# Reading the interface between a minibinder and ribosomal protein L22

## The starting design

The target is bacterial 50S ribosomal protein L22: MDNISYAKLNNLRISPRKVMLVASALRNKSYLSAKRILKFADKKAALPLLKLLESAYVNGKNKGFKESAVYVKEVLVGPGATLKRGRFVSRGGHHKILKRTANITIKLEKKEEGGKNGE

The starting minibinder has 63 residues: SEEFERRFEEEFYEIFLLRLKMRGLEDLSEEEREERYEKFYEKYGEEAYEEMYEEYLEEEEAQ

Backbone model:
């Protein structure tokens, strides 16, 4: 029961699709491997996901989580609020610009002895 | 050690493949993929190697 730790980030100003392209690479990876994936991804969503991943780990420290024994069990990405922004364009028109956001949950789990490392 | 070298090569190549997937580049020819890997390795290989090696040494000290 105390083998799960998680963190949530709501309304990240990056579309769910763009976040999912990066987040999907983290599933079932060890915590340390997931950090390297994000470090070398060179994508806009990588830094927010890295911070969220680290927050999930910190939340688990009270449960005895250790960096070498933790893996990413779940990464959930869903739609957040859609922001509507008006821009005044020349010649009296106006345009509505939709800004998608994403809601993200990262769940970490303690590995038992012999867990999958480096996948 | 030989174990560490295999571990590093496997994980670093996997990171590269995931990076391609994030960019929609899963359908490259083998030749084109290898050319991109060489550049990726030149740019990030030393940094990744050092980080993974330090983690490996910490694992040995914990035993």
């Amino acid at each position: 029961m105390d083998n799960i730790s998680y963190a949530k980030l709501n309304n990240l100003r990056i579309s769910p699709r763009k976040v999912m392209l990066v987040a999907s690479a983290l599933r079932n990876k060890s915590y340390l491997s997931a950090k390297r994936i994000l470090k070398f991804a060179d994508k806009k969503a990588a830094l927010p996901l890295l911070k969220l991943l680290e927050s999930a780990y910190v939340n688990g420290k009270n449960k005895g989580f250790k960096e070498s024994a933790v893996y990413v069990k779940e990464v959930l990405v869903g739609p957040g609020a859609t922001l509507k922004r008006g821009r005044f364009v020349s010649r009296g028109g106006h345009h509505k610009i939709l800004k998608r956001t994403a809601n993200i949950t990262i769940k970490l789990e303690k590995k038992e002895e012999g867990g999958k490392n480096g996948e | 050690s030989e174990e560490f070298e295999r571990r590093f090569e496997e994980e670093f190549y996997e990171i590269f493949l995931l990076r391609l997937k994030m960019r929609g580049l899963e359908d490259l020819s083998e030749e084109e993929r290898e050319e991109r890997y060489e550049k990726f390795y030149e740019k990030y290989g030393e940094e990744a190697y050092e980080e993974m090696y330090e983690e490996y040494l910490e694992e040995e000290e914990a035993q």

Every structure and binding outcome here comes from computational prediction, not measurement.

Two binder helices lie against a mostly helical, lysine- and arginine-rich face of the target. On helix 1, Ile15, Leu18 and Met22 supply nonpolar packing, while Arg19 and Arg23 reach the target's backbone and its Asp42. Helix 2 gathers around the target's Phe40. Glutamates on both helices pair with the target's Lys29, Arg36 and Lys39. This design is the current lead until another improves on it.

## Around the target's Arg36

What is the net effect of Ile15Gln + Met52Glu? A large predicted loss in binding. Ile15 packs against the target's Arg36 and Ile37, and Met52 against that same arginine. The variant has no reliable pose, perhaps because two greasy contacts turn polar at once.

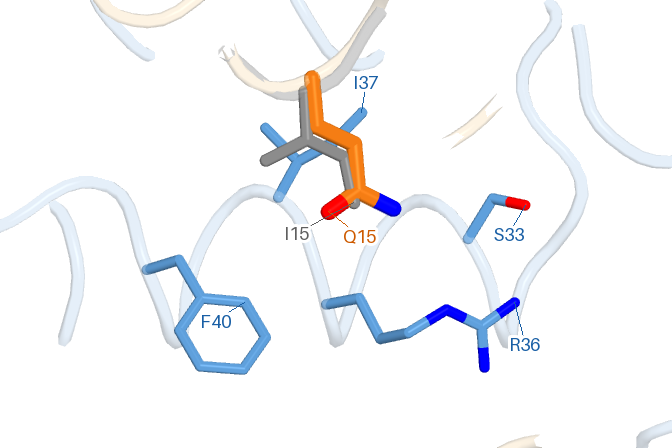
Ile15Gln on the earlier pose near target Ser33, Arg36, Ile37 and Phe40, with the old side chain gray, the new one orange and target residues blue. In every panel, a dashed line is a polar contact in that particular model; a bond that most other predictions lack is treated as absent in the text.

If the current lead acquires Ala48Asp + Glu55Asp, which way does binding move? Downward, the model suggests. Ala48 rests on the target's Phe40, and Glu55 forms a salt bridge with its Arg36. The new pose is uncertain, but a charge suits an aromatic face poorly, and aspartate has less reach than glutamate.

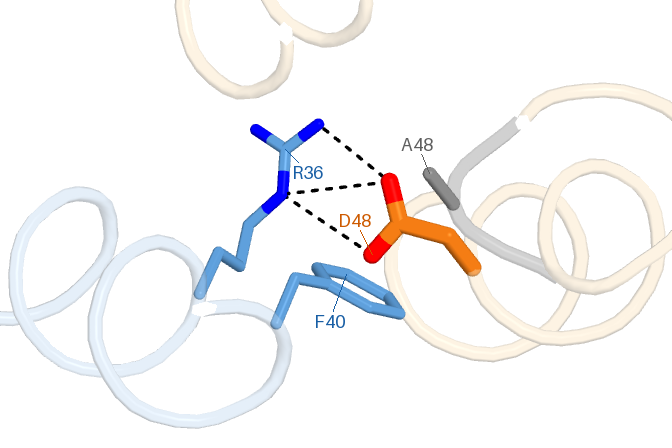
Ala48Asp near target Arg36 and Phe40.

Were the binder to carry Ser1Asn + Met52Glu, how would it fare? Far worse in prediction, with no dependable pose. Ser1 has no steady contact, so suspicion falls on Met52Glu, shared with the first design. A nearby target arginine evidently does not guarantee that an acid will fit.

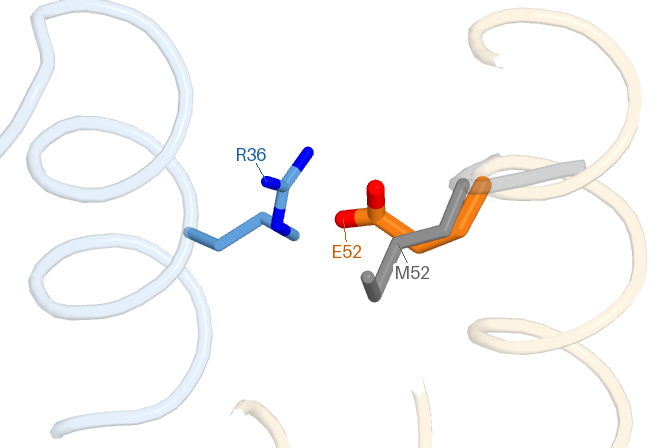
Met52Glu on the earlier pose near target Arg36.

Does Glu11Gln + Glu51Asp weaken or strengthen the grip? It is predicted to weaken it greatly. Glu11 bonds to the target's Ser33 and Arg36, and Glu51 pairs with its Lys39. No clear pose emerges; neutralizing one acid and shortening the other may undermine both salt bridges.

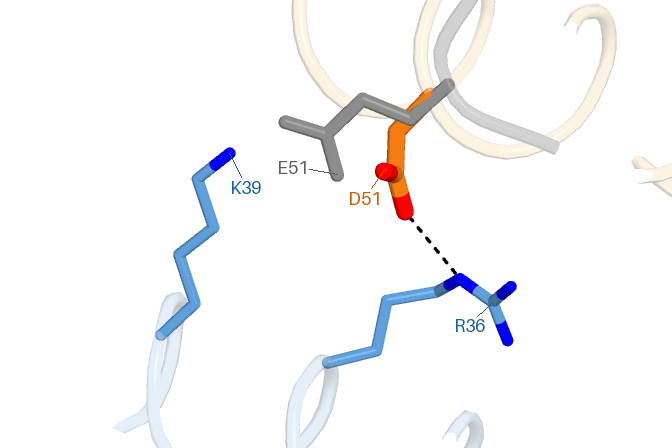
Glu51Asp near target Arg36 and Lys39.

What does Arg7Lys + Ile15Leu do to binding overall? The model gives a net loss and no settled pose. Arg7 has no steady contact, whereas Ile15 sits against the target's Arg36 and Ile37. Leucine is just as greasy but branches differently, so shape may matter here.

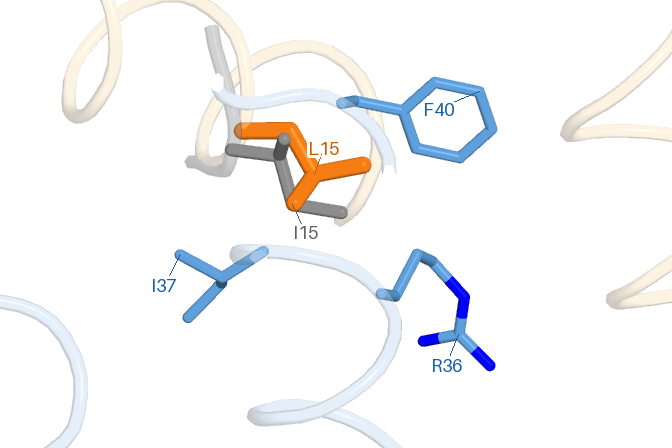
Ile15Leu near target Arg36, Ile37 and Phe40.

## Along the two helical faces

Where does binding go with Glu11Gly + Arg19Pro? Sharply down, by prediction, and the binder cannot be placed reliably. The swaps remove Glu11's polar contacts and the Arg19 side chain that bonds to the target's Phe40 backbone and Asp42. Glycine and proline also tend to destabilize helices.

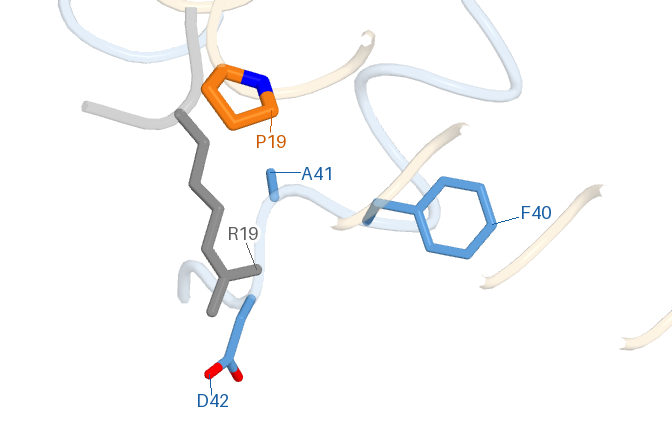
Arg19Pro on the earlier pose near target Phe40, Ala41 and Asp42.

How would Leu18Arg + Arg19Tyr compare with the current lead? It is expected to do much worse. Leu18 packs on the target's Ala25 and Ile37, an unpromising place for a charge, and tyrosine cannot reproduce Arg19's salt bridge. Without a trustworthy pose, both explanations remain inferences.

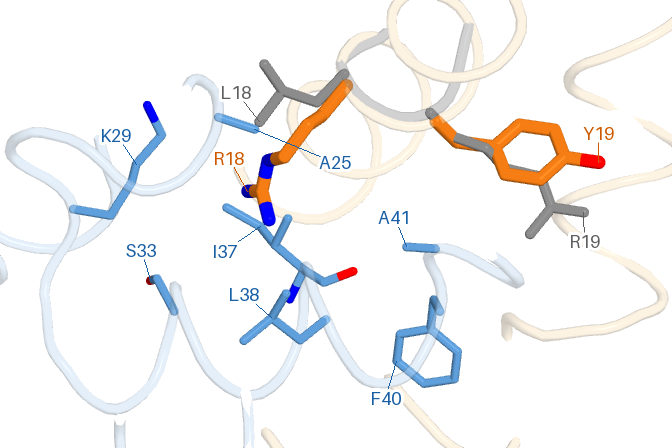
Leu18Arg + Arg19Tyr on the earlier pose near target Ala25, Lys29, Ser33, Ile37, Leu38, Phe40 and Ala41.

Does Phe40Val + Met52Ser tighten or loosen the hold? Neither; predicted binding is essentially unchanged. The binder's residue 40 stops packing on the target's Phe40, and Ser52 only grazes the target's Arg36. Tyr44 gains contact with the target's Asp42 as Arg23 loses its salt bridge there. Neither large side chain seems essential.

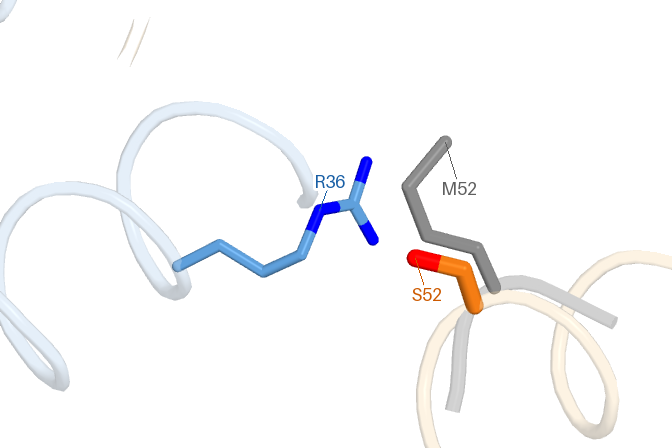
Met52Ser near target Arg36.

What is the net result of Glu11Lys + Glu14Gln? A large computed loss, with no convincing pose. These glutamates pair with the target's Arg36 and Lys29, respectively. Reversing one charge and erasing the other probably makes helix 1 a poorer match for this positive surface.

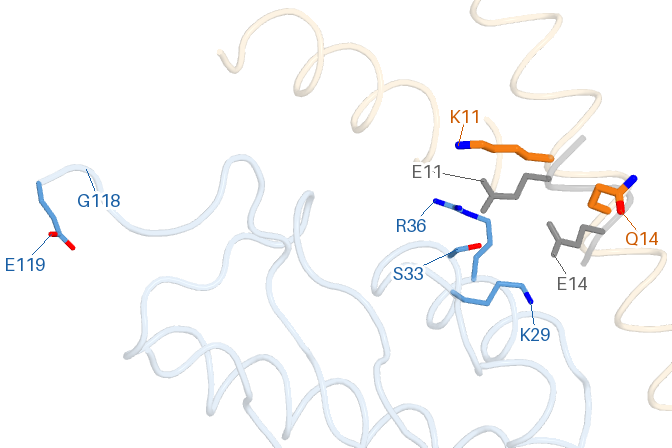
Glu11Lys + Glu14Gln near target Lys29, Ser33, Arg36, Gly118 and Glu119.

Suppose the current lead takes on Glu11Asp + Ala48Gly: which way does binding move? Downward, in the model. Asp11 keeps the charge but makes no steady contact, apparently for lack of reach, and Gly48 only brushes the target's Arg36 and Phe40. The pose shifts: Phe12, Ile15 and Leu18 gain packing on the target's Phe40, Ala41 and Leu21, respectively. Meanwhile, Leu18 leaves the target's Ile37, Met22 leaves its Ala41, and Arg19 loses its salt bridge.

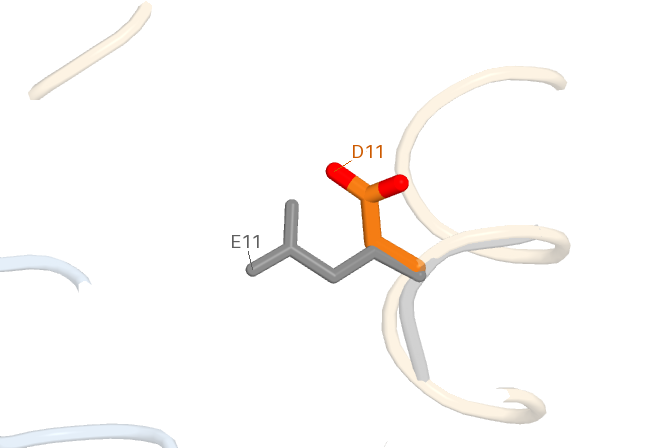
Glu11Asp, with the old binder laid onto the new pose and no target residue close enough to draw.

## Helix 1 and its neighbours

How would the binder fare with Lys21Arg + Met52Ala? Far better, the prediction says, and this design becomes the current lead. Lys21 has no steady contact, but Arg21 packs on the target's Leu21 and makes a backbone hydrogen bond with its Arg17. Ala52 retains just a light touch on the target's Arg36.

The pose shifts with the same gains and losses elsewhere as in the previous design, so that rearrangement alone is unlikely to explain the improvement. Arg21's new foothold is a plausible contributor, though neither swap is tested alone.

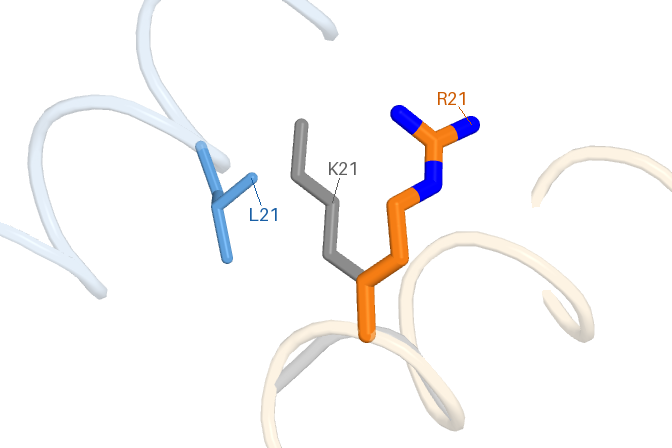
Lys21Arg near target Leu21, with the old binder laid onto the new pose.

Does Leu17Arg + Tyr41Glu strengthen or weaken the grip? It weakens the modelled grip greatly. Neither position has a steady target contact before or after, yet Phe12 loses its packing on the target's Phe40, and Glu59 on its Ser68. Direct contacts do not explain this; the original residues may support the binder's own fold.

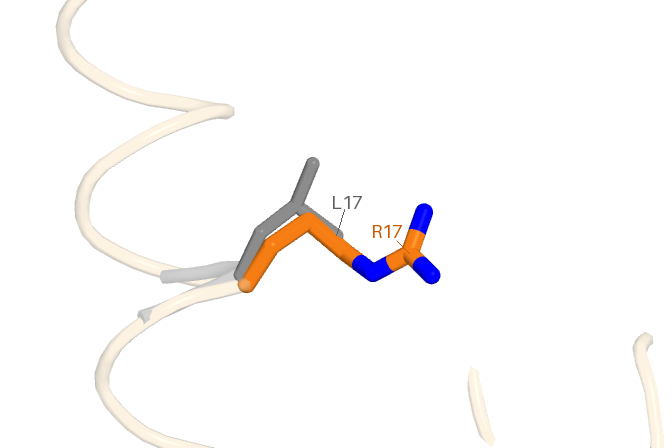
Leu17Arg, with no target residue close enough to draw.

What net change follows Arg19Ile + Tyr44Val? A steep predicted loss, leaving the pose unresolved. In the current lead, Arg19 hydrogen-bonds to the backbone of the target's Phe40 and Ala41, which an isoleucine side chain cannot do. Valine also offers less surface than Tyr44 for packing on the target's Phe40.

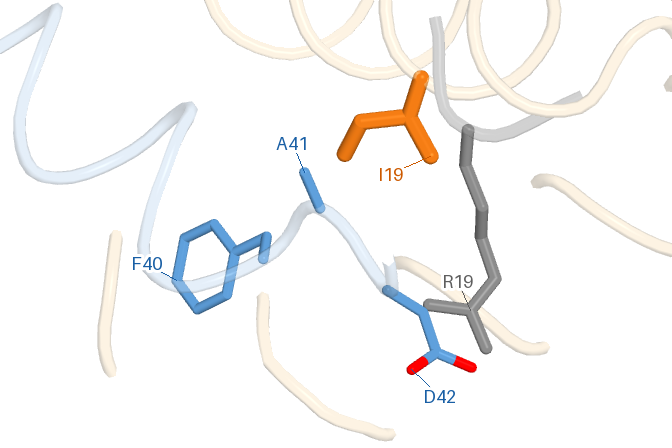
Arg19Ile near target Phe40, Ala41 and Asp42.

In which direction does Arg21Tyr + Glu26Gln push binding? Far downward, as computed. Tyr21 makes only glancing contact with the target's Arg17 and Leu21, and Gln26, in the loop, loses Glu26's salt bridge to that arginine. Packing by Phe12, Leu18 and Glu59 also diminishes. This edge of the interface seems important, though the two swaps cannot be separated.

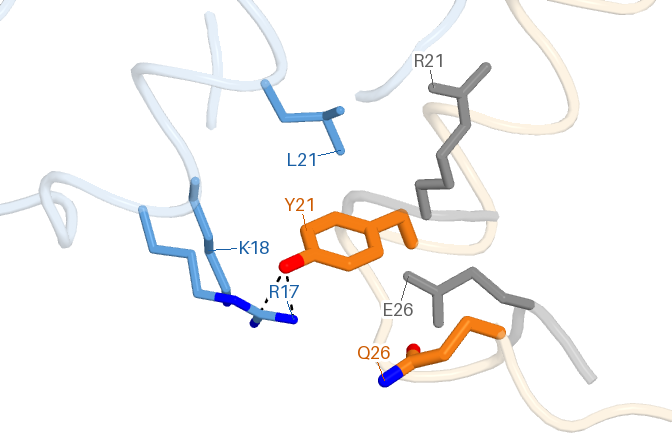
Arg21Tyr + Glu26Gln near target Arg17, Lys18 and Leu21.

How would a binder bearing Glu11Met + Leu18Val measure up? Much worse in the model, which finds no firm placement. Methionine cannot keep Glu11's salt bridge to the target's Arg36. Valine may be too short to span the target's Leu21, Ala25 and Ala41 as Leu18 does.

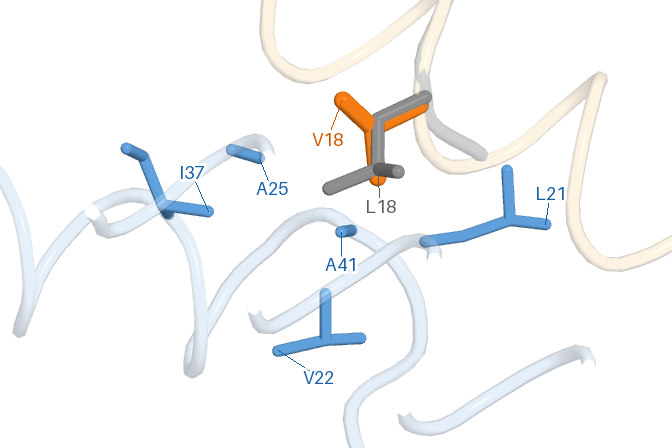
Leu18Val on the earlier pose near target Leu21, Val22, Ala25, Ile37 and Ala41.

## Helix 2 and the outer surface

Does Glu55His + Glu58Leu loosen or tighten the hold? It is predicted to tighten it, and this design becomes the current lead. His55 still packs on the target's Leu32 and trades a salt bridge with its Arg36 for packing and a hydrogen bond. Leu58 adds contact with the target's Leu32, where Glu58 has no steady partner. Together they may cover this nonpolar spot well enough to outweigh some lost packing by Phe12 and Ile15.

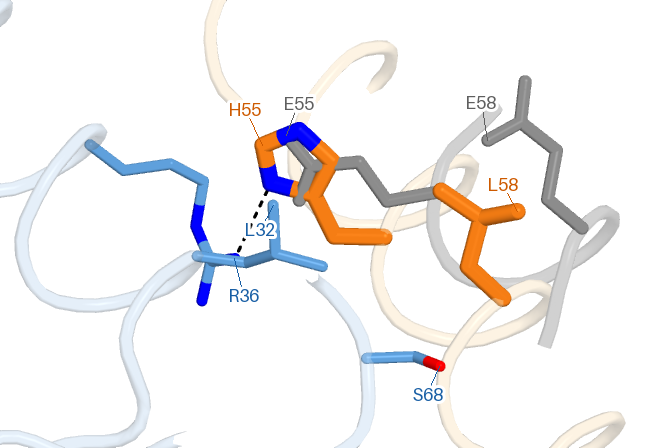
Glu55His + Glu58Leu near target Leu32, Arg36 and Ser68.

What is the net effect of Glu35Arg + Glu51Met? Essentially none is predicted, and the current lead stays. Binder position 35 has no steady contact either way. Met51 gives up the salt bridge to the target's Lys39 but packs along its Lys35, Arg36, Lys39 and Phe40, while Glu59 slips off its Ser68. Broader packing may compensate for the missing charge.

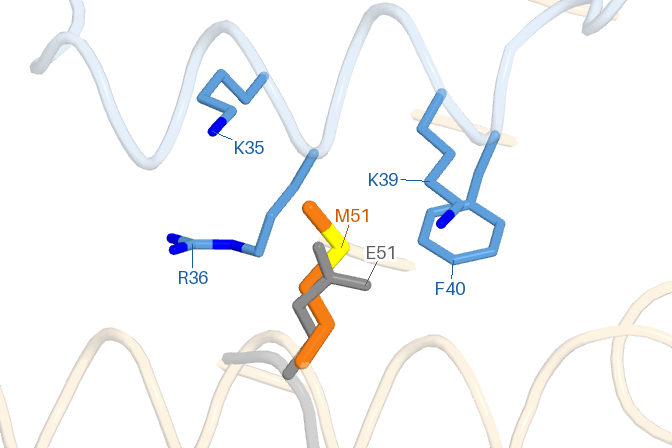
Glu51Met near target Lys35, Arg36, Lys39 and Phe40.

If the current lead gains Glu2Ala + Glu10Arg, where does binding head? Downward, according to the model. Neither position steadily contacts the target in either design, although His55 loses its packing on the target's Arg36. The contacts explain little; making the binder less negative may reduce its attraction to a positive target.

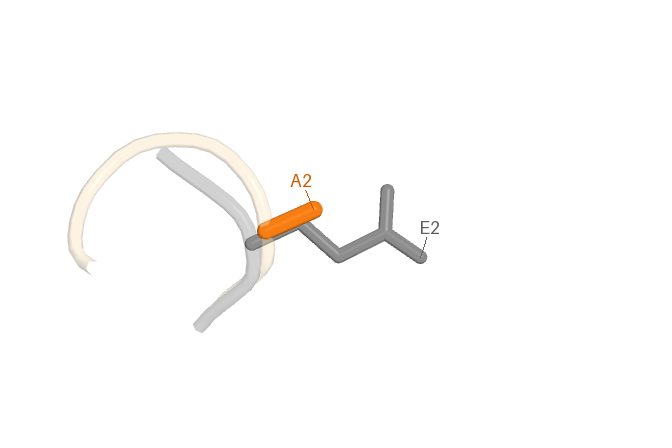
Glu2Ala, with no target residue close enough to draw.

Were the binder to carry Tyr44Gln + His55Arg, how would it do? Far worse, by prediction, with no credible pose. Glutamine removes the ring that packs on the target's Phe40, and arginine puts a positive charge where His55 meets the target's Arg36. Lost packing and repulsion could both contribute.

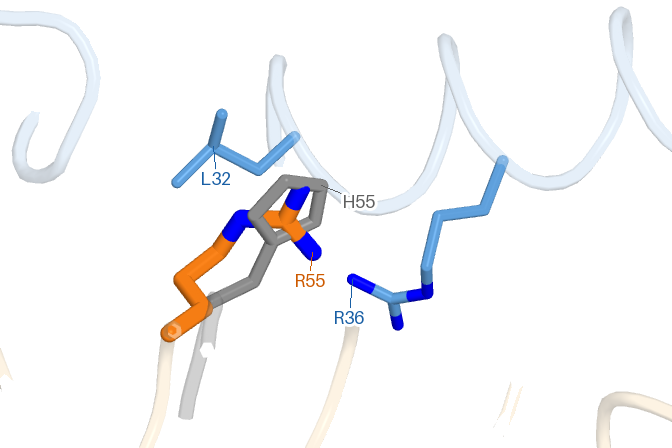
His55Arg on the earlier pose near target Leu32 and Arg36.

## What the target wants

The best design carries Lys21Arg + Met52Ala + Glu55His + Glu58Leu: SEEFERRFEEEFYEIFLLRLRMRGLEDLSEEEREERYEKFYEKYGEEAYEEAYEHYLLEEEAQ

It is predicted to bind far better than the starting design, with a confidently modelled interface.

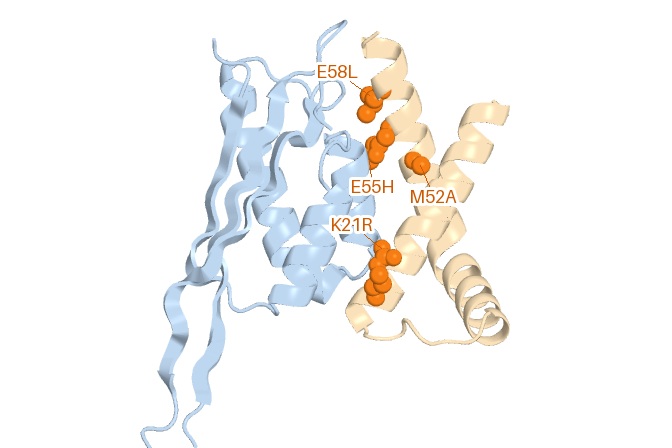
The final complex, with the target pale blue, the binder pale orange and side chains that differ from the start as orange spheres.

Because the swaps come in pairs, preferences at single positions are inferences. On helix 1, the predictions favor Ile15 and Leu18 against the target's nonpolar Leu21, Ala25, Ile37 and Ala41, with Met22 on its Val22. They favor Glu11, for both charge and reach toward the target's Arg36, and Arg19 for backbone hydrogen bonds. Arg21 and the loop's Glu26 hold the edge at the target's Arg17.

On helix 2, they favor Tyr44 and a small Ala48 against the target's Phe40, with Glu47 pairing with its Lys39. Position 51 appears to need length, accepting glutamate or methionine. Position 52 tolerates small, neutral residues, while His55 and Leu58 cover the target's Leu32.

The predictions discourage charges at packing positions 18, 48 and 52, shortened acids at 11, 51 and 55, and glycine or proline in the contacting helices. They also argue against positive charge facing the target's Arg36, and against assuming that residues outside the interface are free to change.